# Reading a nanobody interface on a STAS/SEC14 domain, one candidate at a time

The residue to watch on this target is an aspartate in a loop just past a short, glycine-rich stretch. It carries a negative charge at the edge of the site, and in the starting complex two different loops of the binder reach for it. Around it lie a second aspartate, a patch with an exposed phenylalanine and a serine, and several arginines. The question throughout was what kind of side chain each part of that surface would accept.

The target was the STAS/SEC14 domain-containing protein from Hyphobacterium, and the binder was a nanobody, a single antibody domain that binds mainly through three loops, CDR1, CDR2 and CDR3. No one has measured these affinities: every structure and every verdict on binding here was computed. Residues are numbered sequentially along each chain, not by an antibody scheme.

Target sequence: MASGANVTFRVDKSIIDLPGIFQACLLGSNDYRVSIENAQTLVRRFSTAPLNGVILDYSGCTLGHTMQQYNDIAATFGDGLPDGLPFAYVFNEKQVAHVLFMTRLLTGKSLQARAFPSMEEAHAWIIPAAGLYRENREQAA

Starting nanobody: QVQLVESGGGLVQAGGSLRLSCAASGFSVSSKAVYWYRQAPGKEREWVAAIHSSGSRKEYADSVKGRFTISRDNAKNTVYLQMNSLKPEDTAVYYCYVNYYRQYWGQGTQVTVSA

Backbone model:
């Protein structure tokens, strides 16, 4: 029974040759409890290592949260992630409305959020965005 | 600039209580989640509690649930950690933390719980 999300959490510095991009692929059923716990865990990862961007690939999972559940998830990310952090969703064609709603919520929380139909497009965008973010973060220190 | 200053630590007997304060400047404590972490000698820093921007969403590590309460006073721009029923294993330096434009840690306040 595939009742829980199979989440691969990895800091994938080798793919884009830019340290500090967190990339996860979410597979299976991604119910609210799993989503909120994963968001909290991701946020706490920043306490041990500064990250310069996040990619969440939802294309292999189901999305079915209510609007309030999306608001809670977005608040968790926005409250715990640094302002201006590049944040990419990767989605499949069935998820367009859900991902567009979530990126609007994250943008309202001061994240630099965008959605892409492929991992390739997400990488092409996030590499320069994360580089600029890192420069700004280092200068603000 | 963002600054976090902890206070309220001290020496207390087991079963006692302390209230820690984290005074923030450079951002509003109502705009980000604020976290408490602690670090005992020779151990890695561990998460203790969080209060989210709404103020109604709070989270606690299992080891402190039911004993610790996080709260905030927006007018004073301060987050609190009320620690009740303290145990010797709660002995640690307690830090507040926020992730605003980057990671910000306070200097820490020592809590020592004697048997």
């Amino acid at each position: 029974m595939a009742s829980g999300a199979n989440v691969t959490f990895r800091v994938d510095k080798s793919i884009i040759d830019l340290p500090g991009i967190f990339q996860a692929c979410l597979l299976g059923s991604n119910d609210y409890r799993v989503s909120i716990e994963n968001a909290q865990t991701l946020v706490r990862r920043f306490s041990t290592a500064p990250l310069n961007g996040v990619i969440l690939d939802y294309s292999g999972c189901t999305l079915g949260h209510t609007m309030q559940q999306y608001n809670d998830i977005a608040a968790t990310f926005g409250d715990g992630l640094p302002d201006g952090l590049p944040f990419a969703y990767v989605f499949n064609e069935k998820q367009v409305a859900h991902v567009l709603f979530m990126t609007r919520l994250l943008t309202g929380k001061s994240l630099q959020a965008r959605a892409f139909p492929s991992m390739e497009e997400a990488h092409a965008w996030i590499i320069p965005a994360a580089g600029l973010y890192r420069e700004n973060r280092e200068q603000a220190a | 600039q963002v600054q976090l200053v902890e206070s309220g630590g001290g020496l207390v007997q087991a079963g006692g209580s302390l209230r820690l304060s984290c005074a923030a400047s450079g951002f509003s404590v109502s705009s980000k989640a604020v976290y408490w972490y602690r670090q005992a000698p020779g151990k890695e820093r561990e998460w203790v509690a969080a209060i989210h921007s709404s103020g109604s969403r709070k989270e606690y590590a299992d080891s402190v649930k039911g004993r610790f309460t996080i709260s905030r006073d927006n007018a004073k721009n301060t987050v609190y950690l009320q620690m009740n029923s303290l145990k010797p294993e709660d002995t640690a330096v307690y830090y507040c933390y926020v992730n605003y434009y980057r990671q910000y840690w306070g200097q820490g306040t020592q809590v020592t719980v004697s048997a």

The aspartate in question is the target's D83. In the starting model, the binder's K32 formed a salt bridge with it, and Y100 packed against it. CDR1 and CDR2 also met D79, while CDR3 ran across F46, S47 and P50 and on towards R137. Each candidate below was compared with the parent sequence, meaning the best design so far.

## A33D/R57S

The first candidate joined a CDR1 replacement to one in CDR2. The binder's A33 packed on the target's D79 and paired with it backbone to backbone, while R57 hydrogen-bonded to T76.

Following A33D/R57S, the complex with the target was predicted to be much less stable, so the parent sequence stood. Neither new side chain could be placed reliably. A likely reason is charge: D33 would set a second acid beside D79.

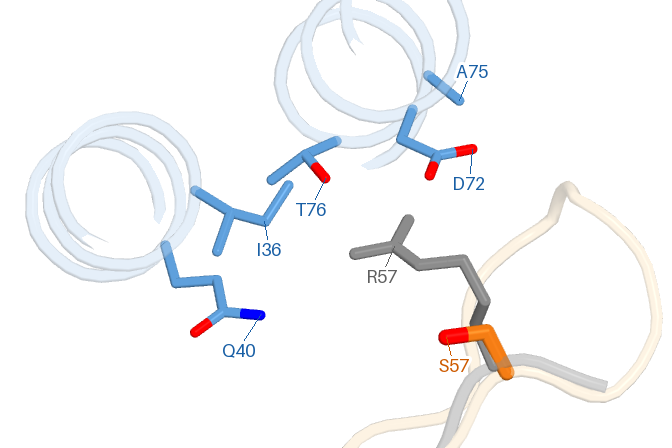
R57S, with the old side chain in gray, the new one in orange and the target's residues, including Q40, D72 and T76, in blue, laid onto the earlier design's pose. Here and below, any dashes link polar atoms that lie close in one sampled model; a bond that most other predictions lack is treated as absent in the text.

## S31I/S53D

Here S31 in CDR1 only grazed the target's D79. S53 in CDR2 did more, hydrogen-bonding to D79 through both its backbone and its side chain.

The S31I/S53D variant was set against the parent sequence, and its predicted binding to the target was found to be far inferior. The parent was kept. The model gave no trustworthy position for either replacement, but D53 would again bring negative charge up to D79, which probably hurt.

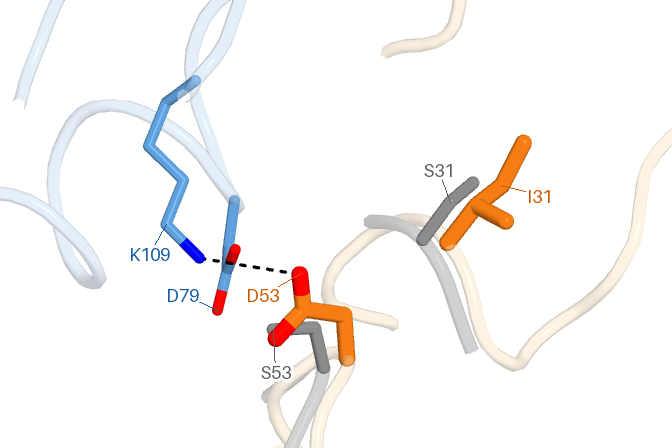
S31I and S53D beside the target's D79 and K109.

## S53N/Y100V

This candidate returned to S53, with its two kinds of hydrogen bond to D79, and added Y100 in CDR3. Y100 packed on the target's D83 and also paired with it backbone to backbone.

Applied to this binder, S53N/Y100V was predicted to be detrimental to binding the target, a plain loss, and it was not carried forward. The new contacts could not be read with confidence. V100 is smaller than tyrosine and has no polar group, so weaker cover over D83 may have contributed.

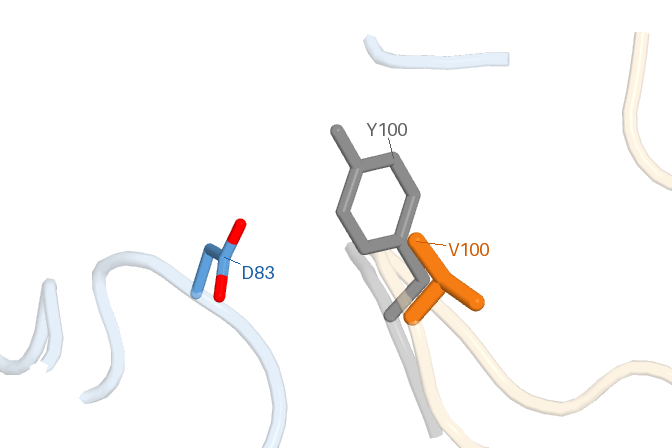
Y100V beside the target's D83.

## R57G/Q103L

R57 still offered its hydrogen bond to T76. Q103, in CDR3, packed on the target's F46 and P50, and its side chain hydrogen-bonded to the backbone of F46.

R57G/Q103L was predicted to weaken binding to the target severely, and the parent sequence remained in place. Neither new residue had a dependable pose. Leucine can pack but cannot hydrogen-bond through its side chain, so the lost polar contact at F46 is a reasonable suspect, though R57G changed at the same time.

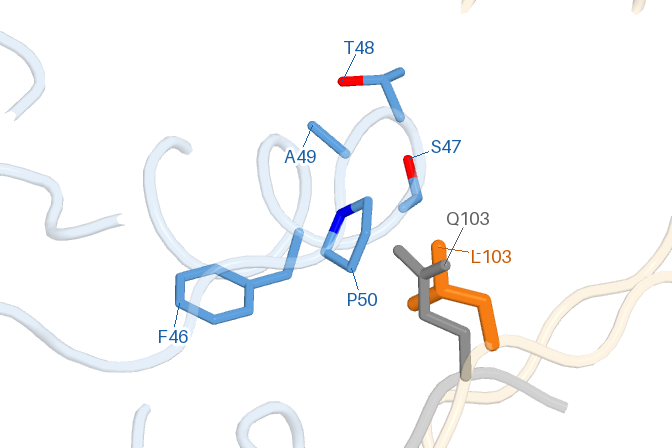
Q103L beside the target's F46, S47 and P50.

## Y100V/Q103Y

The next candidate paired Y100V, at the residue resting on D83, with a different replacement for Q103, the glutamine that bonded to F46 and packed on F46 and P50.

Introduced into the parent sequence, Y100V/Q103Y produced a large predicted loss in binding to the target, and neither replacement was retained. The modelled contacts were too uncertain to interpret. Tyrosine keeps a polar group but is much bulkier than glutamine, so Y103 may have fitted poorly against F46 and P50.

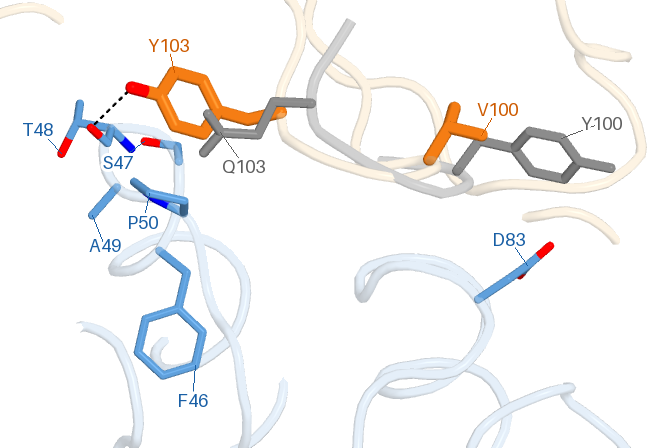
Y100V and Q103Y beside the target's F46, P50 and D83.

## K32R/S56T

Both of these replacements were chemically mild. K32 hydrogen-bonded to the backbone of the target's G78 and L81 and made the salt bridge with D83. S56, in CDR2, had no steady contact with the target.

From what the model said, K32R/S56T likely diminished binding, and by a large margin. The parent sequence was unchanged. Arginine keeps the positive charge, so charge alone does not account for the drop, and with no reliable placement of R32 or T56 the contacts leave it unexplained.

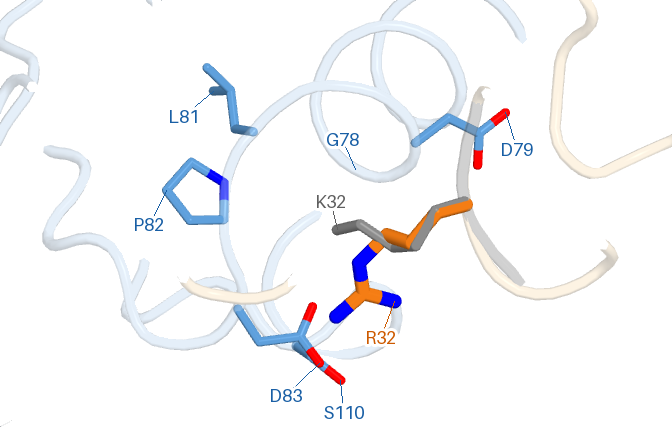
K32R beside the target's G78, L81 and D83, laid onto the earlier design's pose.

## Y97P/Y100S

Two CDR3 tyrosines were replaced together. Y97 packed on the target's S47 and hydrogen-bonded to the backbone of F46 and S47; Y100 covered D83.

Following Y97P/Y100S, the complex with the target was predicted to be far less stable, so both tyrosines stayed in the parent. The new residues could not be positioned with confidence. Proline has neither an aromatic ring nor a side-chain polar group, so P97 probably could not replace what Y97 had offered at S47.

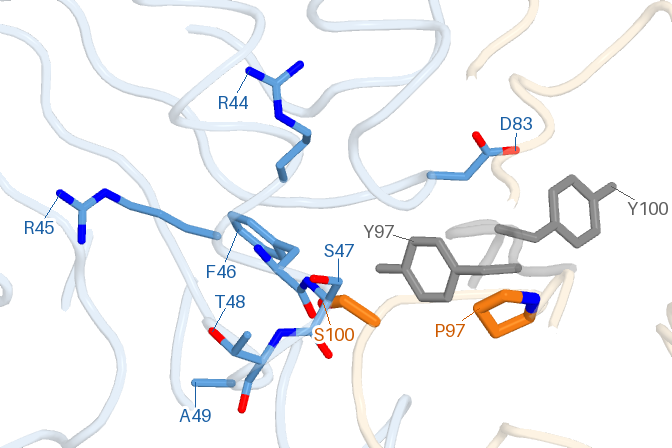
Y97P and Y100S beside the target's F46, S47 and D83, laid onto the earlier design's pose.

## R102Y/Q103Y

This candidate placed two neighbouring tyrosines in CDR3. R102 had packed on the target's R137, and Q103 had its hydrogen bond and packing at F46, with further packing on P50.

The R102Y/Q103Y variant was set against the parent sequence, and its predicted binding to the target was found to be greatly inferior. The parent went on unaltered. No firm contacts emerged for either tyrosine. The bulk of Y103 is again a possible cause, but R102Y came with it and the two cannot be separated.

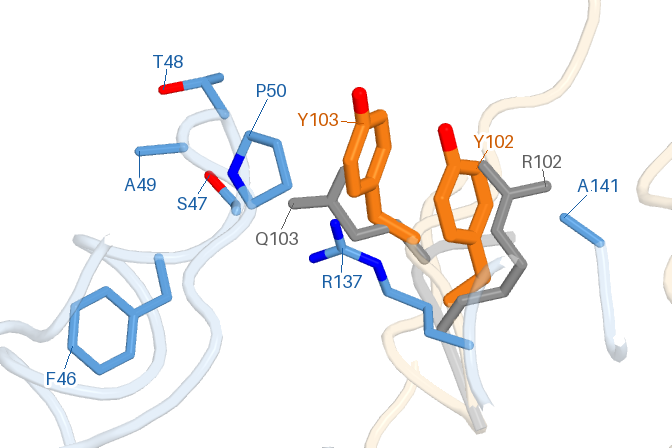
R102Y and Q103Y beside the target's F46, P50 and R137.

## Y35I/Q103L

Y35, at the end of CDR1, packed on the target's V43. It was replaced together with Q103, the side chain bonded to the backbone of F46.

Applied to this binder, Y35I/Q103L was predicted to be strongly detrimental to binding the target, and the parent sequence held its place. Neither new side chain settled into a believable pose. Isoleucine could still suit a greasy neighbour such as V43, so the polar contact that L103 cannot make may matter more, but the pair does not prove it.

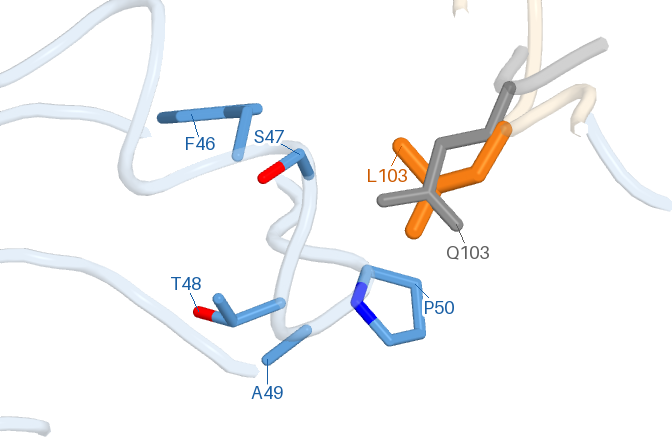
Q103L beside the target's F46, S47 and P50.

## R57L/Y101F

R57 hydrogen-bonded to T76. Y101, in CDR3, packed on the target's D83, and its backbone hydrogen-bonded to Y133.

R57L/Y101F was predicted to weaken binding to the target, by a plain rather than a large step, and was set aside. The model was unsure where both new residues sat. L57 cannot hydrogen-bond to T76 through its side chain, and F101 lacks tyrosine's hydroxyl. Either could have cost something, but the contacts do not say which.

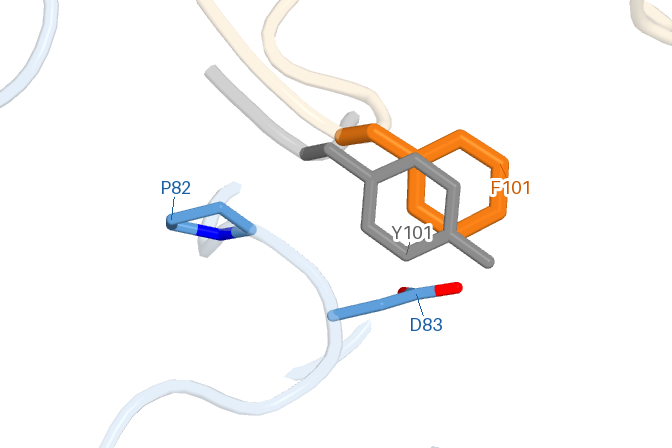
Y101F beside the target's P82 and D83.

## Y35D/Y97I

This candidate changed two tyrosines that lay on different patches: Y35 on the target's V43, and Y97 on S47, with hydrogen bonds to the backbone of F46 and S47.

Introduced into the parent sequence, Y35D/Y97I produced a large predicted loss in binding to the target. Both tyrosines were therefore kept. The new contacts could not be trusted in detail, but a charged D35 is a poor match for greasy V43, and I97 has no polar group to offer S47.

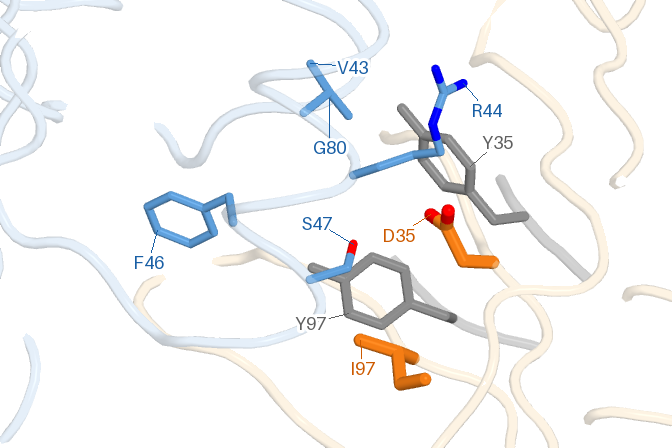
Y35D and Y97I beside the target's V43, F46 and S47.

## H52Y/Y101V

H52, in CDR2, made only light contact with the target's T76 and D79. Y101 packed on D83, with its backbone hydrogen-bonded to Y133.

From what the model said, H52Y/Y101V likely enhanced binding, a plain gain, and both replacements entered the parent sequence. Y52 now packed on T76 and D79, and the unchanged R57 gained a hydrogen bond to the backbone of D72. V101 gave up its predecessor's main contacts and only brushed P82, Y133 and R137. The larger aromatic surface of Y52 is the likelier source of the gain, although the two were never tested apart.

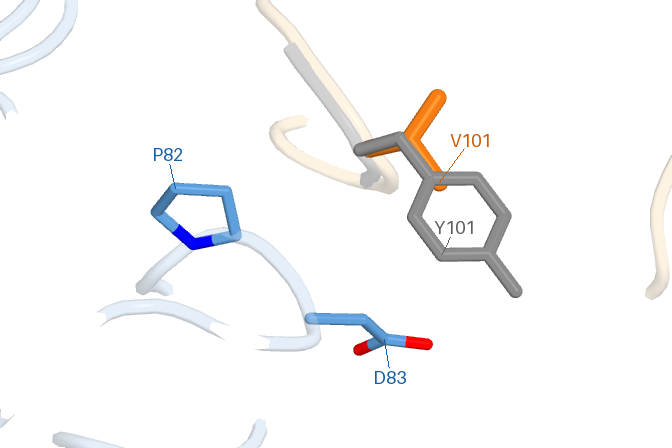
Y101V beside the target's P82 and D83.

## V29F/R57M

The parent sequence now carried Y52 and V101. V29, in CDR1, had no steady contact with the target. R57 hydrogen-bonded to T76 and to the backbone of D72.

Following V29F/R57M, the complex with the target was predicted to be more stable, again by a plain margin, and both replacements were carried forward. Yet F29 still touched nothing steadily, and M57 lay only lightly against Q40, D72 and T76. Elsewhere, Y35 moved its packing from V43 to R44, and E59 lost a hydrogen bond to Q40. These contacts do not explain the gain.

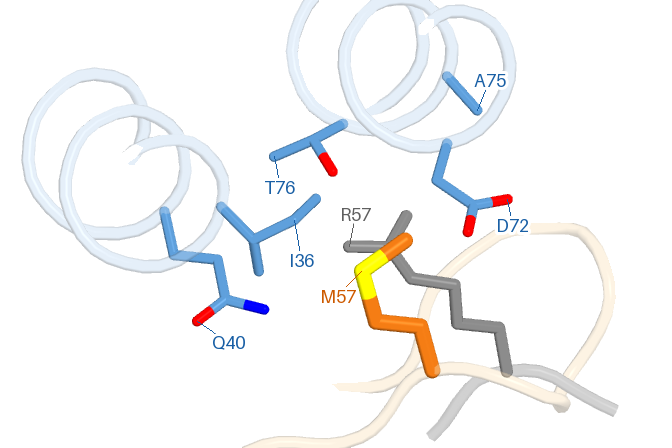
R57M beside the target's Q40, D72 and T76.

## Y35N/Y100K

In the updated parent, Y35 packed on the target's R44, while Y100 kept its packing and backbone pairing with D83.

The Y35N/Y100K variant was set against the parent sequence, and its predicted binding to the target was found to be inferior, a plain loss. Neither replacement was adopted. K100 held the backbone pairing and even formed a salt bridge with D83, so the new charge found its partner. N35, however, lost steady contact altogether. Its smaller, non-aromatic side chain probably left R44 uncovered, and the added salt bridge did not make up the difference.

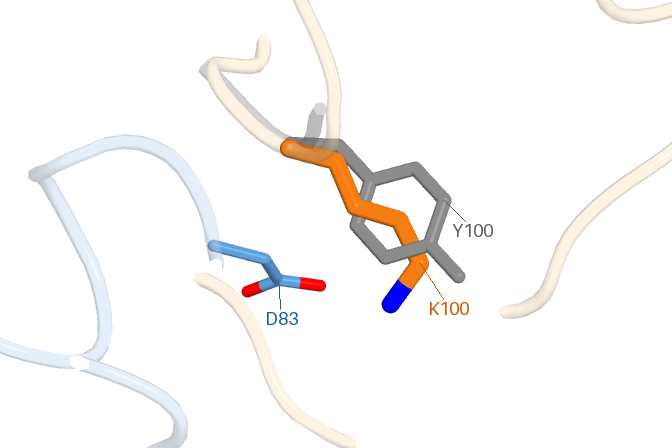
Y100K beside the target's D83.

## Y35D/Y97N

Y35 packed on R44 and Y97 on S47 when this pair was tried.

Applied to this binder, Y35D/Y97N was predicted to be highly detrimental to binding the target, and the parent sequence was left alone. D35 barely met R44, despite their opposite charges. N97 did hydrogen-bond to S47, and N99 gained a bond there too, but Y37 lost its own bond to S47 and Q103 lost its bond to the backbone of F46. Losing two aromatic rings probably cost more than the new polar contacts returned.

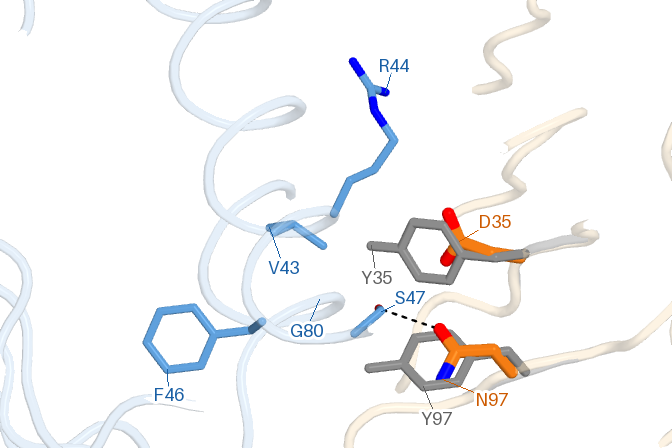
Y35D and Y97N beside the target's V43, R44 and S47.

## S31Y/K32D

S31 lay lightly against the target's G78 and D79. Its neighbour K32 was far busier, with hydrogen bonds to the backbone of G78 and L81, packing on D79 and the salt bridge with D83.

S31Y/K32D was predicted to weaken binding to the target drastically, so K32 and S31 both remained. The model could not settle either new side chain. The charge reversal is the likely culprit: D32 would face D79 and D83 with the same sign of charge.

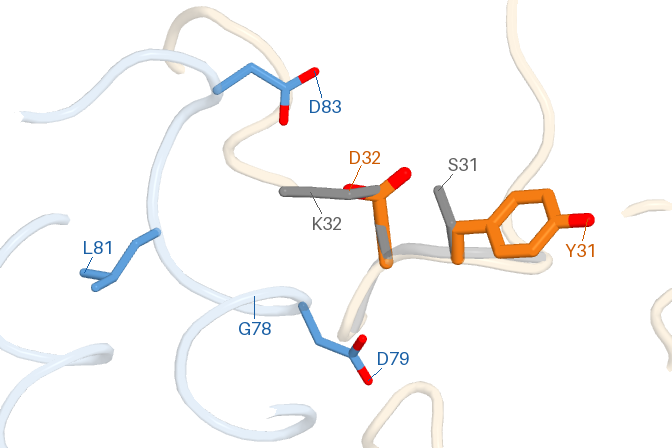
S31Y and K32D beside the target's D79, L81 and D83, laid onto the earlier design's pose.

## S31G/E59Y

S31 was still a light neighbour of G78 and D79. E59, in CDR2, packed on the target's Q40 and formed a salt bridge with R44.

Introduced into the parent sequence, S31G/E59Y produced a plain predicted loss in binding to the target, and it went no further. G31 touched the same residues as lightly as before. Y59 still packed on Q40 but had no charge to pair with R44, which probably mattered. Y100 also lost its packing on D83.

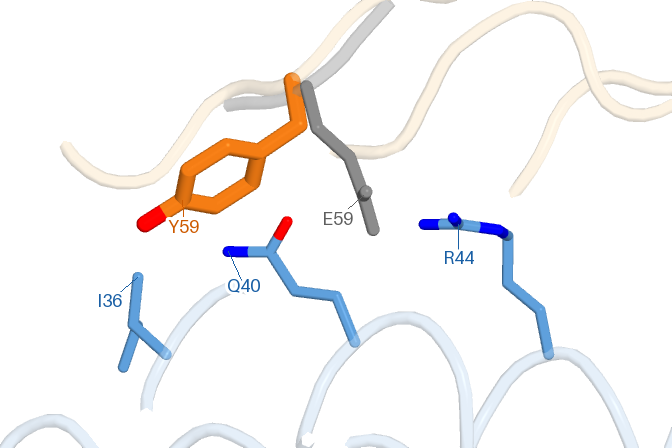
E59Y beside the target's Q40 and R44.

## Y100L/R102H

Y100 packed on D83 and paired with its backbone. R102, two residues along CDR3, only skimmed the target's R137 and A141.

From what the model said, Y100L/R102H likely enhanced binding, by a plain margin, and both replacements joined the parent sequence. L100 gave up D83 and lay lightly on P82. H102 packed on R137 and hydrogen-bonded to its backbone, while M57 now packed on D72 and A75, and N99 on F46. Y35 lost its packing on R44, and Q103 its bond to F46. Exchanging a positive side chain for a histidine, usually neutral, beside R137 may have eased repulsion, but Y100L changed too.

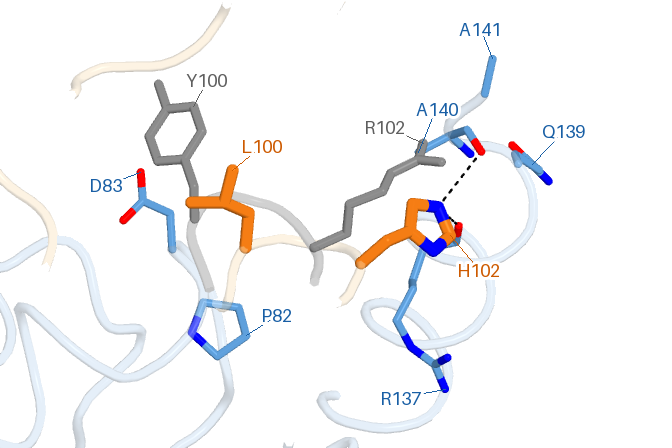
Y100L and R102H beside the target's P82, D83 and R137.

## The overall best

The best design was the parent sequence as it now stood, carrying V29F, H52Y, R57M, Y100L, V101 in place of Y101, and R102H. It was predicted to bind far better than the starting nanobody.

Final nanobody: QVQLVESGGGLVQAGGSLRLSCAASGFSFSSKAVYWYRQAPGKEREWVAAIYSSGSMKEYADSVKGRFTISRDNAKNTVYLQMNSLKPEDTAVYYCYVNLVHQYWGQGTQVTVSA

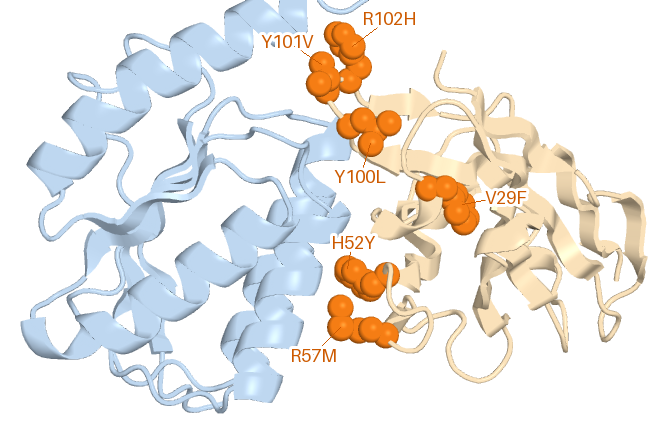
The whole final complex, with the target in pale blue, the binder in pale orange and the side chains that differ from the start as orange spheres.

## What this target wants from a binder

Around D79 and D83, the predictions favored a positive side chain and no added acid. K32 held D83 by a salt bridge and the backbone of G78 and L81 by hydrogen bonds. Even arginine there came with a large loss, though S56T was changed alongside it. Aspartate at 32, 33 or 53 always accompanied a large loss, each time with a partner. S53 was best left as a small polar residue, since asparagine fared no better.

Next to this, over T76 and D79, an aromatic at 52 looked favorable. Position 57 accepted methionine, which ended up packed on D72 and A75, while serine, glycine and leucine all appeared in losing pairs. E59 suited R44 by charge.

Over V43 and R44, the predictions favored keeping tyrosine at 35, as isoleucine, asparagine and aspartate all lost. At S47 they favored tyrosine at 97, an aromatic with a polar group; proline, isoleucine and asparagine came with large losses. Glutamine at 103 suited the stretch from F46 to P50 better than leucine or tyrosine did.

The far end of CDR3 was more forgiving. Position 100 did not need its tyrosine: leucine was part of a gain, though valine, serine and lysine were part of losses, so no simple rule about size or charge covers it. Valine was tolerated at 101, and histidine at 102 made good contact with R137. Because every replacement was tested in a pair, these remain leanings of the model, most persuasive where the same position lost with several different partners.